The starting design is a 126-residue nanobody directed at a transposase IS200-like domain-containing protein from Cytophagia.

Target sequence: MDEDFPEHHYIGFFTATVLRWKNLLSPEKYKNLIIKSLDFLVTKKRAKIYGFVIMPNHIHILWKIQPPHKLKEVQRDFLKFTAQKISQDLKKYHPEVLSFFKVKTSDRKYQFWQKQSRNALYDSREVIEQKLDYIHNNPFQGKWMLANSLDEYLYSSYRFYEYDDDTYNFLSHYMEVFE

Starting nanobody: EVQLVESGGGLVQPGGSLRLSCAASGFKFYAYHMYWVRQAPGKGLEWVATIKSFRDRKYYVDSVKGRFTISRDNAKKSLYLQMNSLRAEDTAVYYCARAPGPLPDPREVTDDTIYRGQGTLVTVSS

Predicted complex (target, then binder):
């Protein structure tokens, strides 16, 4: 009896961080793998995605988990699938990088995501808008200057909201939750 | 089908005020940036104002800043333009508009870059 969970009604702000804060996601091929995995979640009706950013060492996703799926299952499957695909590519093309991700836990030889991910639920339009601004500016905060302008950083939902860019056609507008 | 219906135009004296309305249907209004554009007699289309779908961010052509206010009501699927301190040069047909795709510079509007209604005439004259 799991159909009436808060994650089905409220937008979640999900954060996953690469193990030891390594810049594993700097190559475009790994960012594109994350994007394809987000598209898969939408295509399989496991989540609606309202915003995202892919940083070299972490990701943020604004999403709402769709019944009958559960947050913990969607999170686990997403992180497991992306880790498996990255591991396959590293073993074939970048085996020297694998040592940074070697671990001595349970059945896994390698770990790419920190074990603790975060998902906070929000029901306020204003807070969701603040989170969207936060993630869209993240490539330009602190030490990051990942592009010359917000327009030019392709690995976020910024252009969807600013220009109605349909490159990431799996995105939904956050206002649908408040209509 | 996308429909945009403007209303609220009329004859007004310089210094007067008008409020234009636009009723939208046939699309998810809340998800789109909305625009007011105008066409003075014998002139091309001129961008007047933008209201973004994200946080209702508002932008205006310099000639109307401080005088015009764009707003939207997503529940009513309506777009508005409050025009104060009207001048003779504001005389034009005003159109409510939505872009079919990215519009990186709204100052470059053309018939090919927007969906618009039939317009509402604003005449500012003594």

The structures and binding effects described here, however plausible, are computed rather than measured. Numbering runs sequentially along each chain, not by an antibody scheme.

The nanobody sits on an acidic, largely helical surface. In its CDR1 loop, Y30 lies against target H173, M175, E176 and E179, while H33 hydrogen-bonds to the target backbone. In CDR2, F54 rests among target E129, L132, D133, Y161 and Y174, flanked by salt bridges from binder K52, R55 and D56. Each variant is built from the best design so far, called the parent sequence, and compared with it.

What does H33N/K58I/E108R do to the strength of the complex? Binder H33 hydrogen-bonds to the backbone of target Y161 and E162 and touches E162 and D164. Binder K58 and E108 make no lasting contact.

Prediction: It strengthens the modelled complex greatly, and this variant becomes the parent sequence. N33 keeps those hydrogen bonds and adds one from its own backbone to target D164, which binder Y32 now also touches. The smaller amide may let CDR1 settle closer, though the three changes are not tested separately.

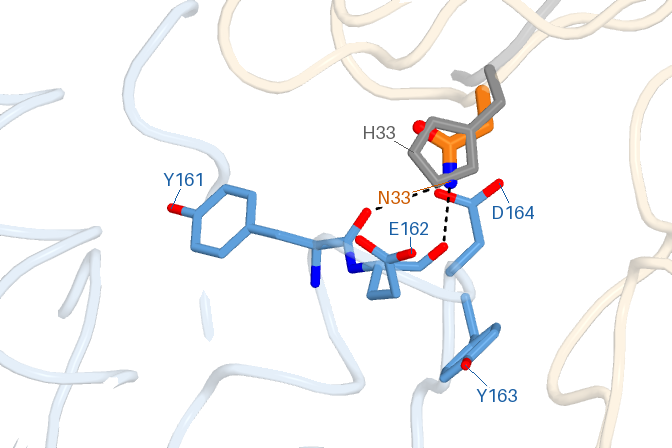
H33N beside target Y161 to D164, with the old side chain gray, the new one orange and target residues blue. Only one of the repeated predictions is pictured each time, with dashes for its possible hydrogen bonds; the text goes by what most predictions agree on, which may be fewer bonds.

Would Y30M/N33R bind less well than the parent sequence? Binder Y30 lies against target M175, E176 and E179, and N33 hydrogen-bonds to target Y161, E162 and D164.

Prediction: Yes, it is expected to bind far less well. No reliable binding geometry emerges, so new contacts cannot be read. Arginine may be too long for the asparagine's site, and losing the tyrosine ring could also matter.

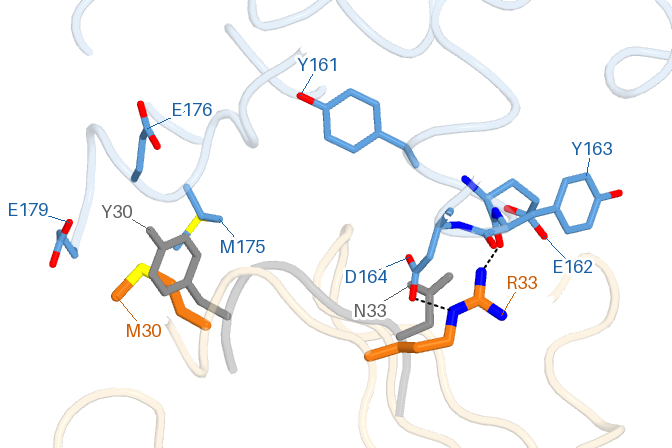
N33R and Y30M with target Y161 to D164, M175, E176 and E179.

What happens to affinity when R55L/R107S is introduced? Binder R55 forms salt bridges with target E129 and D133, and its backbone hydrogen-bonds to target Y174. R107, in CDR3, has no steady partner.

Prediction: Computed affinity falls. L55 still touches target E129, but the salt bridges and hydrogen bond disappear. The likely cost is the loss of positive charge beside two carboxylates.

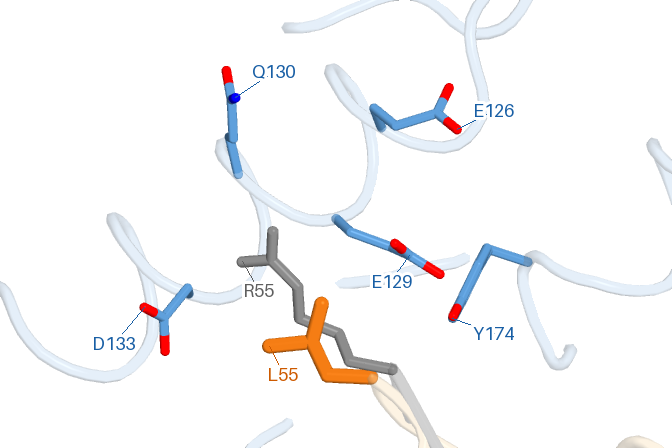
R55L with target E129, D133 and Y174.

Does Y30F/N33H lose or gain affinity relative to the parent sequence? It removes the hydroxyl from the ring beside target M175, E176 and E179, and replaces the asparagine bonded to target Y161, E162 and D164.

Prediction: It loses a great deal of predicted affinity. F30 keeps the tyrosine's contacts and adds target H173. H33 returns to its starting arrangement, without the backbone bond to target D164, and binder Y32 leaves that aspartate too. This suggests asparagine is important, although the missing hydroxyl may share the blame.

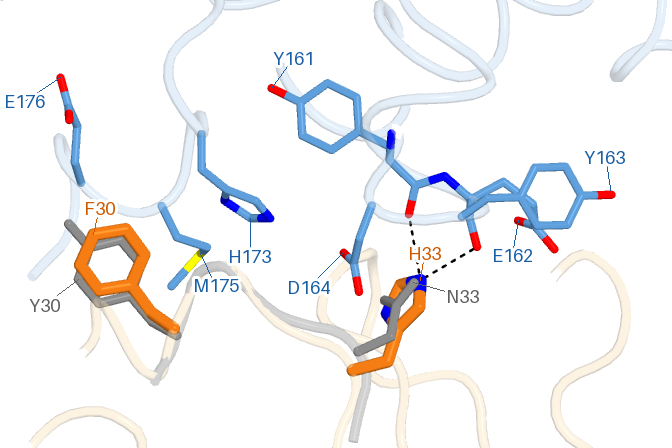
Y30F and N33H with target Y161 to D164, H173, M175 and E176.

If N33G/P106A/R107S were the only difference from the parent sequence, would binding remain the same? The side chain of binder N33 bonds to the backbone of target Y161 and E162, while the two CDR3 residues make no regular contact.

Prediction: No, modelled binding decreases. G33 retains only the backbone bond to target D164. CDR3 shifts from target D165 toward Y163, which apparently does not make up for the missing amide.

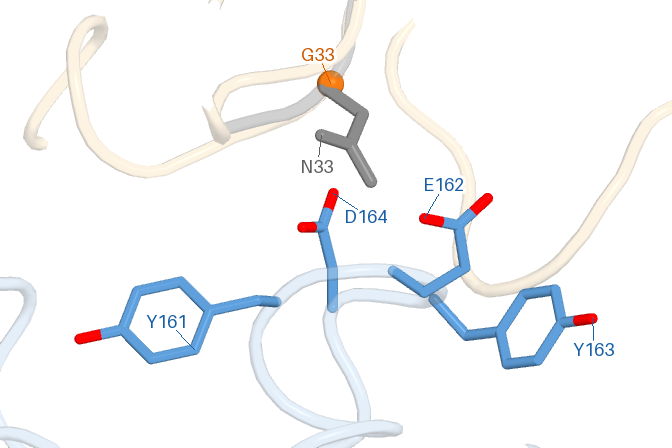
N33G beside target Y161 to D164.

Does T110S damage binding? Binder T110 lies in CDR3 and has no steady contact with the target.

Prediction: It does not; predicted binding improves, and T110S joins the parent sequence. S110 has no target partner either, but binder P102 moves from target D165 to Y163. Removing a methyl group may alter the loop's shape, though the contacts do not clearly explain the gain.

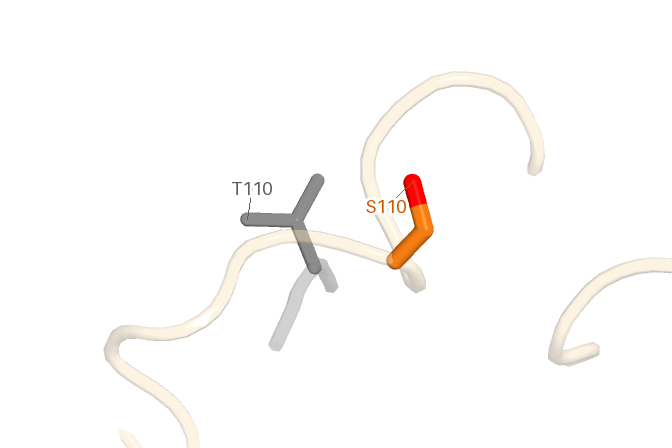
T110S, with no target residue near enough to be drawn.

What does Y30T do to the strength of the complex? The ring of binder Y30 spans target M175, E176 and E179.

Prediction: It weakens the modelled complex severely. T30 touches and hydrogen-bonds to target E179 but no longer reaches M175 or E176. A short polar side chain seems a poor substitute for a broad aromatic surface.

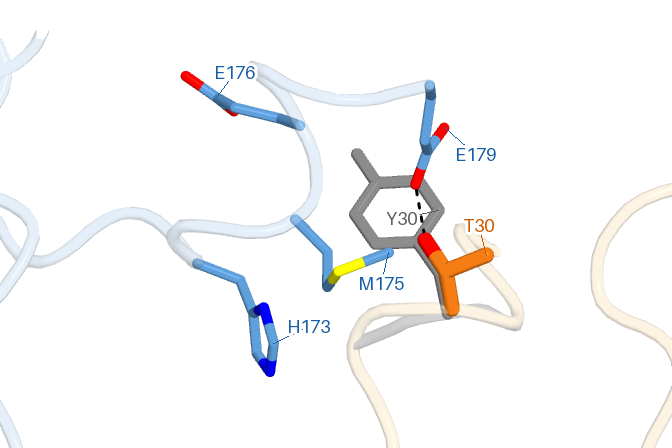
Y30T with target H173, M175, E176 and E179.

Would R55T bind less well than the parent sequence? This changes only the arginine that engages target E129, D133 and Y174.

Prediction: Yes, far less well in the model. T55 keeps only the contact with target E129, and a new salt bridge from binder R57 to target E162 does not compensate. This isolates the value of R55, which probably comes from both its reach and its charge.

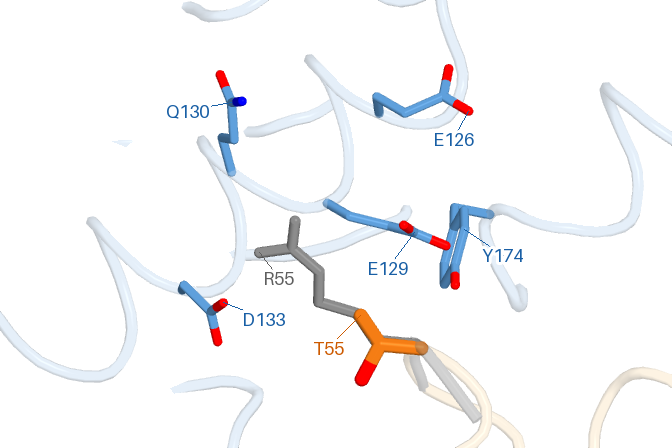
R55T with target E129, D133 and Y174.

What happens to affinity with Y30T/F54W/P102V? Binder Y30 touches target M175, E176 and E179, binder F54 nestles among target E129, L132, D133, Y161 and Y174, and binder P102 meets target Y163.

Prediction: Computed affinity falls sharply, and the nanobody cannot be placed with confidence. Y30T is already costly alone, so the result says little about tryptophan or valine at the other positions.

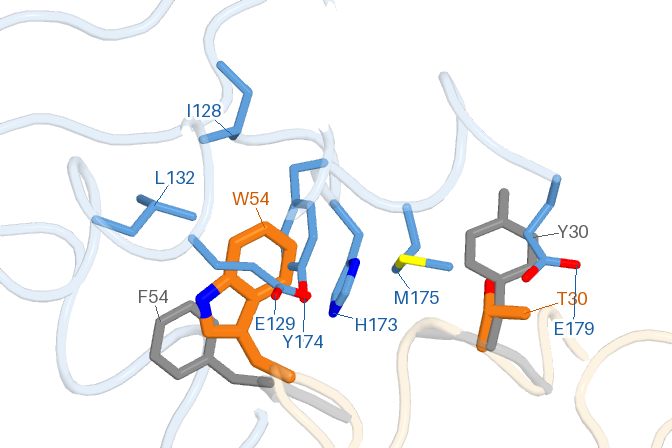
F54W and Y30T, laid onto the parent's pose, with target E129, L132, Y174, M175 and E179.

Does Y32H/F54R/P102W lose or gain affinity? Binder Y32 touches target D164, binder F54 covers the patch around target L132, Y161 and Y174, and binder P102 rests on target Y163.

Prediction: It loses much of its predicted affinity. H32 hydrogen-bonds to target D164, R54 stays on the patch and pairs with target D133, and W102 only grazes target Y163. Meanwhile binder R55 loses its salt bridge to target E129 and its bond to Y174, gaining one to the E129 backbone, and binder R57 loses its bridge to target D133. R54 may compete with the neighboring arginines while putting charge on a hydrophobic surface, but its effect is not isolated.

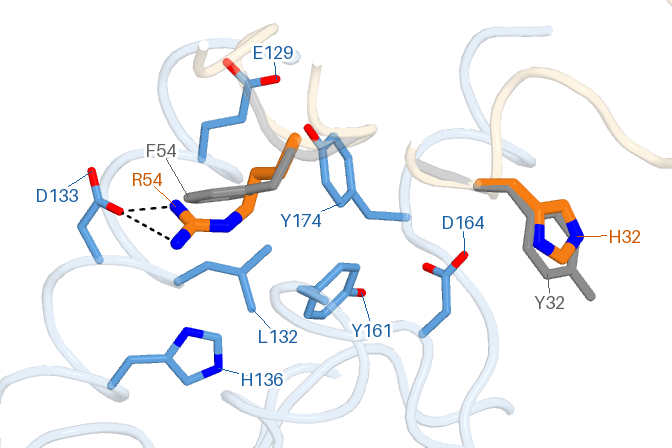
F54R and Y32H with target L132, D133, Y161, D164 and Y174.

Would binding remain the same with Y32R/K52R? Binder Y32 leans on target D164, while binder K52 forms a salt bridge with target E162 and hydrogen-bonds to its backbone.

Prediction: No, it is expected to decrease. R32 gains a salt bridge to target D164 and R52 keeps the one to E162, but the hydrogen bonds from binder positions 52 and 33 to the backbones of target E162 and Y161, respectively, are lost. CDR3 also shifts. The bulkier R52 may fit less neatly than lysine.

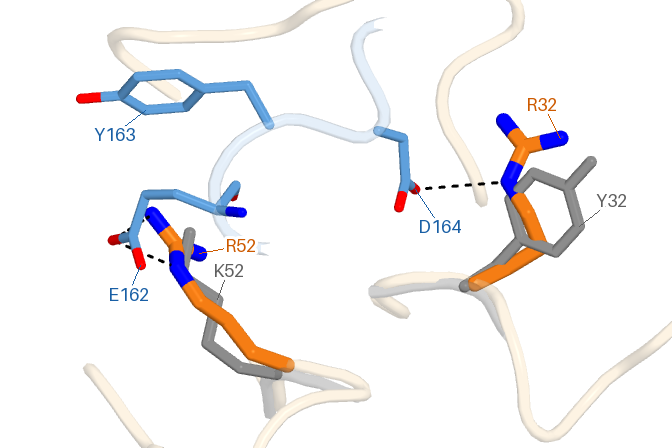
K52R and Y32R with target E162, Y163 and D164.

Does S53E/R55Y/D56N damage binding? In CDR2, S53 hydrogen-bonds to target H173, R55 pairs with target E129 and D133, and D56 pairs with target R125.

Prediction: It does; modelled binding suffers badly. E53 takes over the salt bridge to target R125, and N56 hydrogen-bonds to that same residue. Y55 touches both acids without pairing charges, binder F54 slips off target Y161, and binder R57 switches from target D133 to E162. Losing R55 is a likely contributor, given its other replacements.

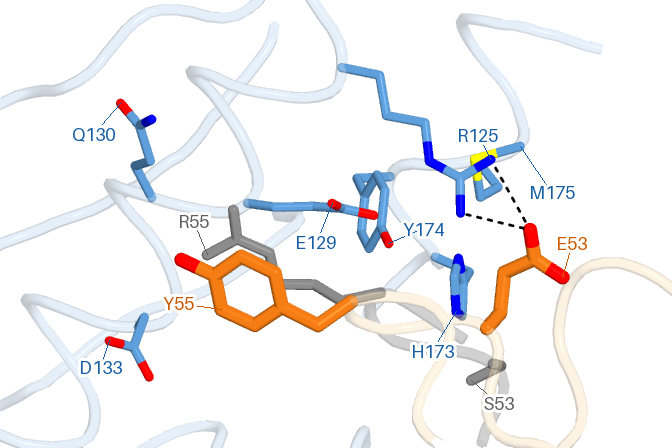
R55Y and S53E with target R125, E129, D133, H173 and M175.

What does Y30L do to the strength of the complex? An aliphatic side chain replaces the binder ring lying across target M175, E176 and E179.

Prediction: It weakens the modelled complex. L30 holds target M175 and E179 but loses E176, which pairs with binder K28 instead, and binder P102 leaves target Y163. Leucine costs less than threonine, perhaps because it preserves more of the ring's coverage.

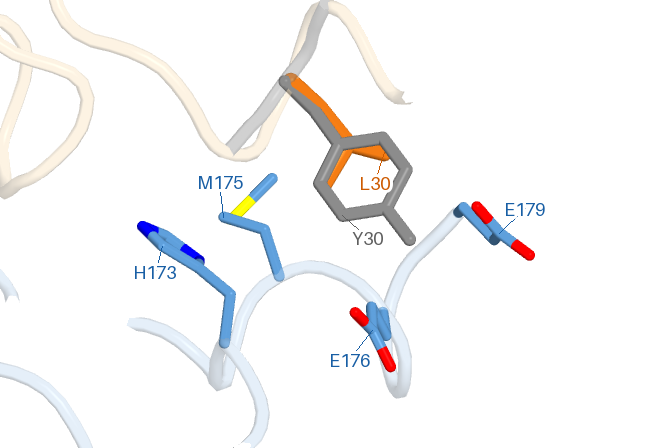
Y30L with target H173, M175, E176 and E179.

Would P100Y bind less well than the parent sequence? Binder P100, in CDR3, only brushes target Y163.

Prediction: No, it is expected to bind about as well, and the parent sequence stays. Y100 finds no steady partner. Binder P102 moves to target D165, binder P104 takes its place on target Y163, and binder N33 loses its bond to target Y161. These shifts may roughly cancel.

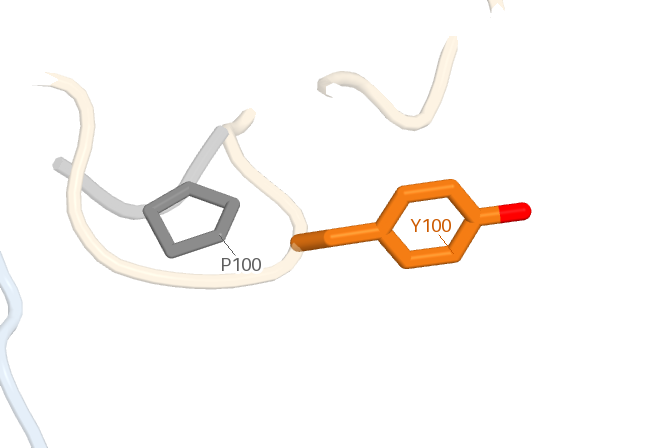
P100Y, with the parent laid onto the new pose and no target residue near enough to be drawn.

What happens to affinity when Y32R/P100S is introduced? Binder Y32 rests against target D164, and binder P100 makes only glancing contact with target Y163.

Prediction: Computed affinity rises, and both changes are kept. R32 forms a salt bridge with target D164. S100 has no steady contact, but binder L103 gains a backbone-to-backbone hydrogen bond with target Y163, while binder P104 and P102 settle on target Y163 and D165. Unlike in Y32R/K52R, the hydrogen bonds of binder N33 and K52 survive. Serine may free CDR3 to align with the target loop, though neither change can take sole credit.

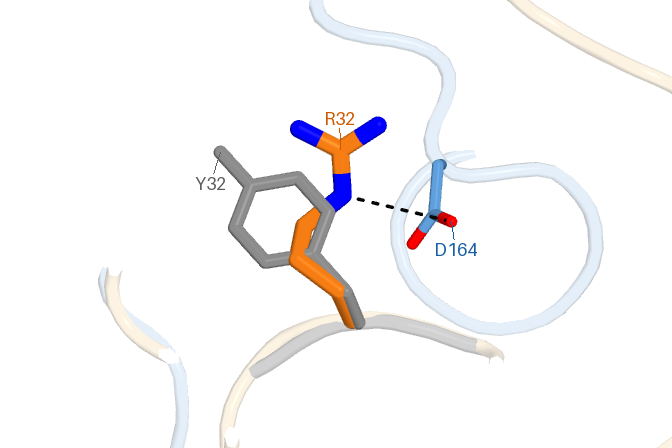
Y32R beside target D164.

The best design overall carries Y32R/H33N/K58I/P100S/E108R/T110S. It is predicted to bind far better than the starting design, and its interface is modelled with confidence.

Final nanobody: EVQLVESGGGLVQPGGSLRLSCAASGFKFYARNMYWVRQAPGKGLEWVATIKSFRDRIYYVDSVKGRFTISRDNAKKSLYLQMNSLRAEDTAVYYCARASGPLPDPRRVSDDTIYRGQGTLVTVSS

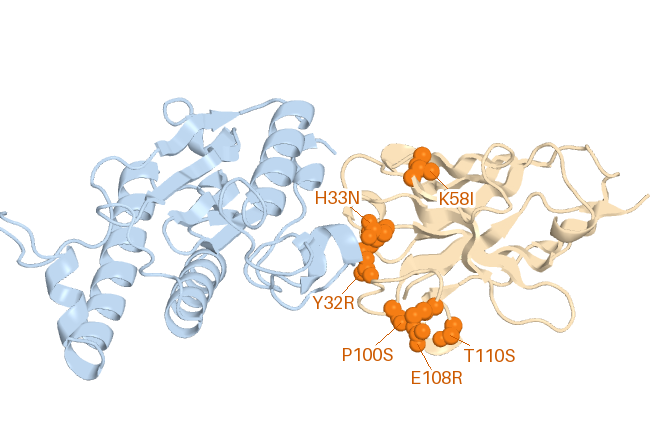
The whole final complex, with the target pale blue, the binder pale orange and side chains that differ from the start as orange spheres.

The predictions favor a binder that meets this acidic surface with well-placed positive charges and aromatic rings. The clearest cases, each tested by single changes, are binder Y30, whose ring covers target M175, E176 and E179, and binder R55, which reaches target E129 and D133. Combined changes suggest keeping F54 on the hydrophobic patch of target L132, Y161 and Y174, and facing target Y161 to D164 with a small amide at 33, lysine at 52 and arginine at 32, the last alongside S100. Binder S53, D56 and R57 add polar links to target H173, R125 and D133, while CDR3 residues 102 to 104 lie along target Y163 and D165.

The predictions argue against shrinking residue 30 or removing the charge at 55. Less directly, they disfavor histidine, arginine or glycine at 33, arginine at 52 or 54, and new salt bridges that come at the expense of existing backbone hydrogen bonds.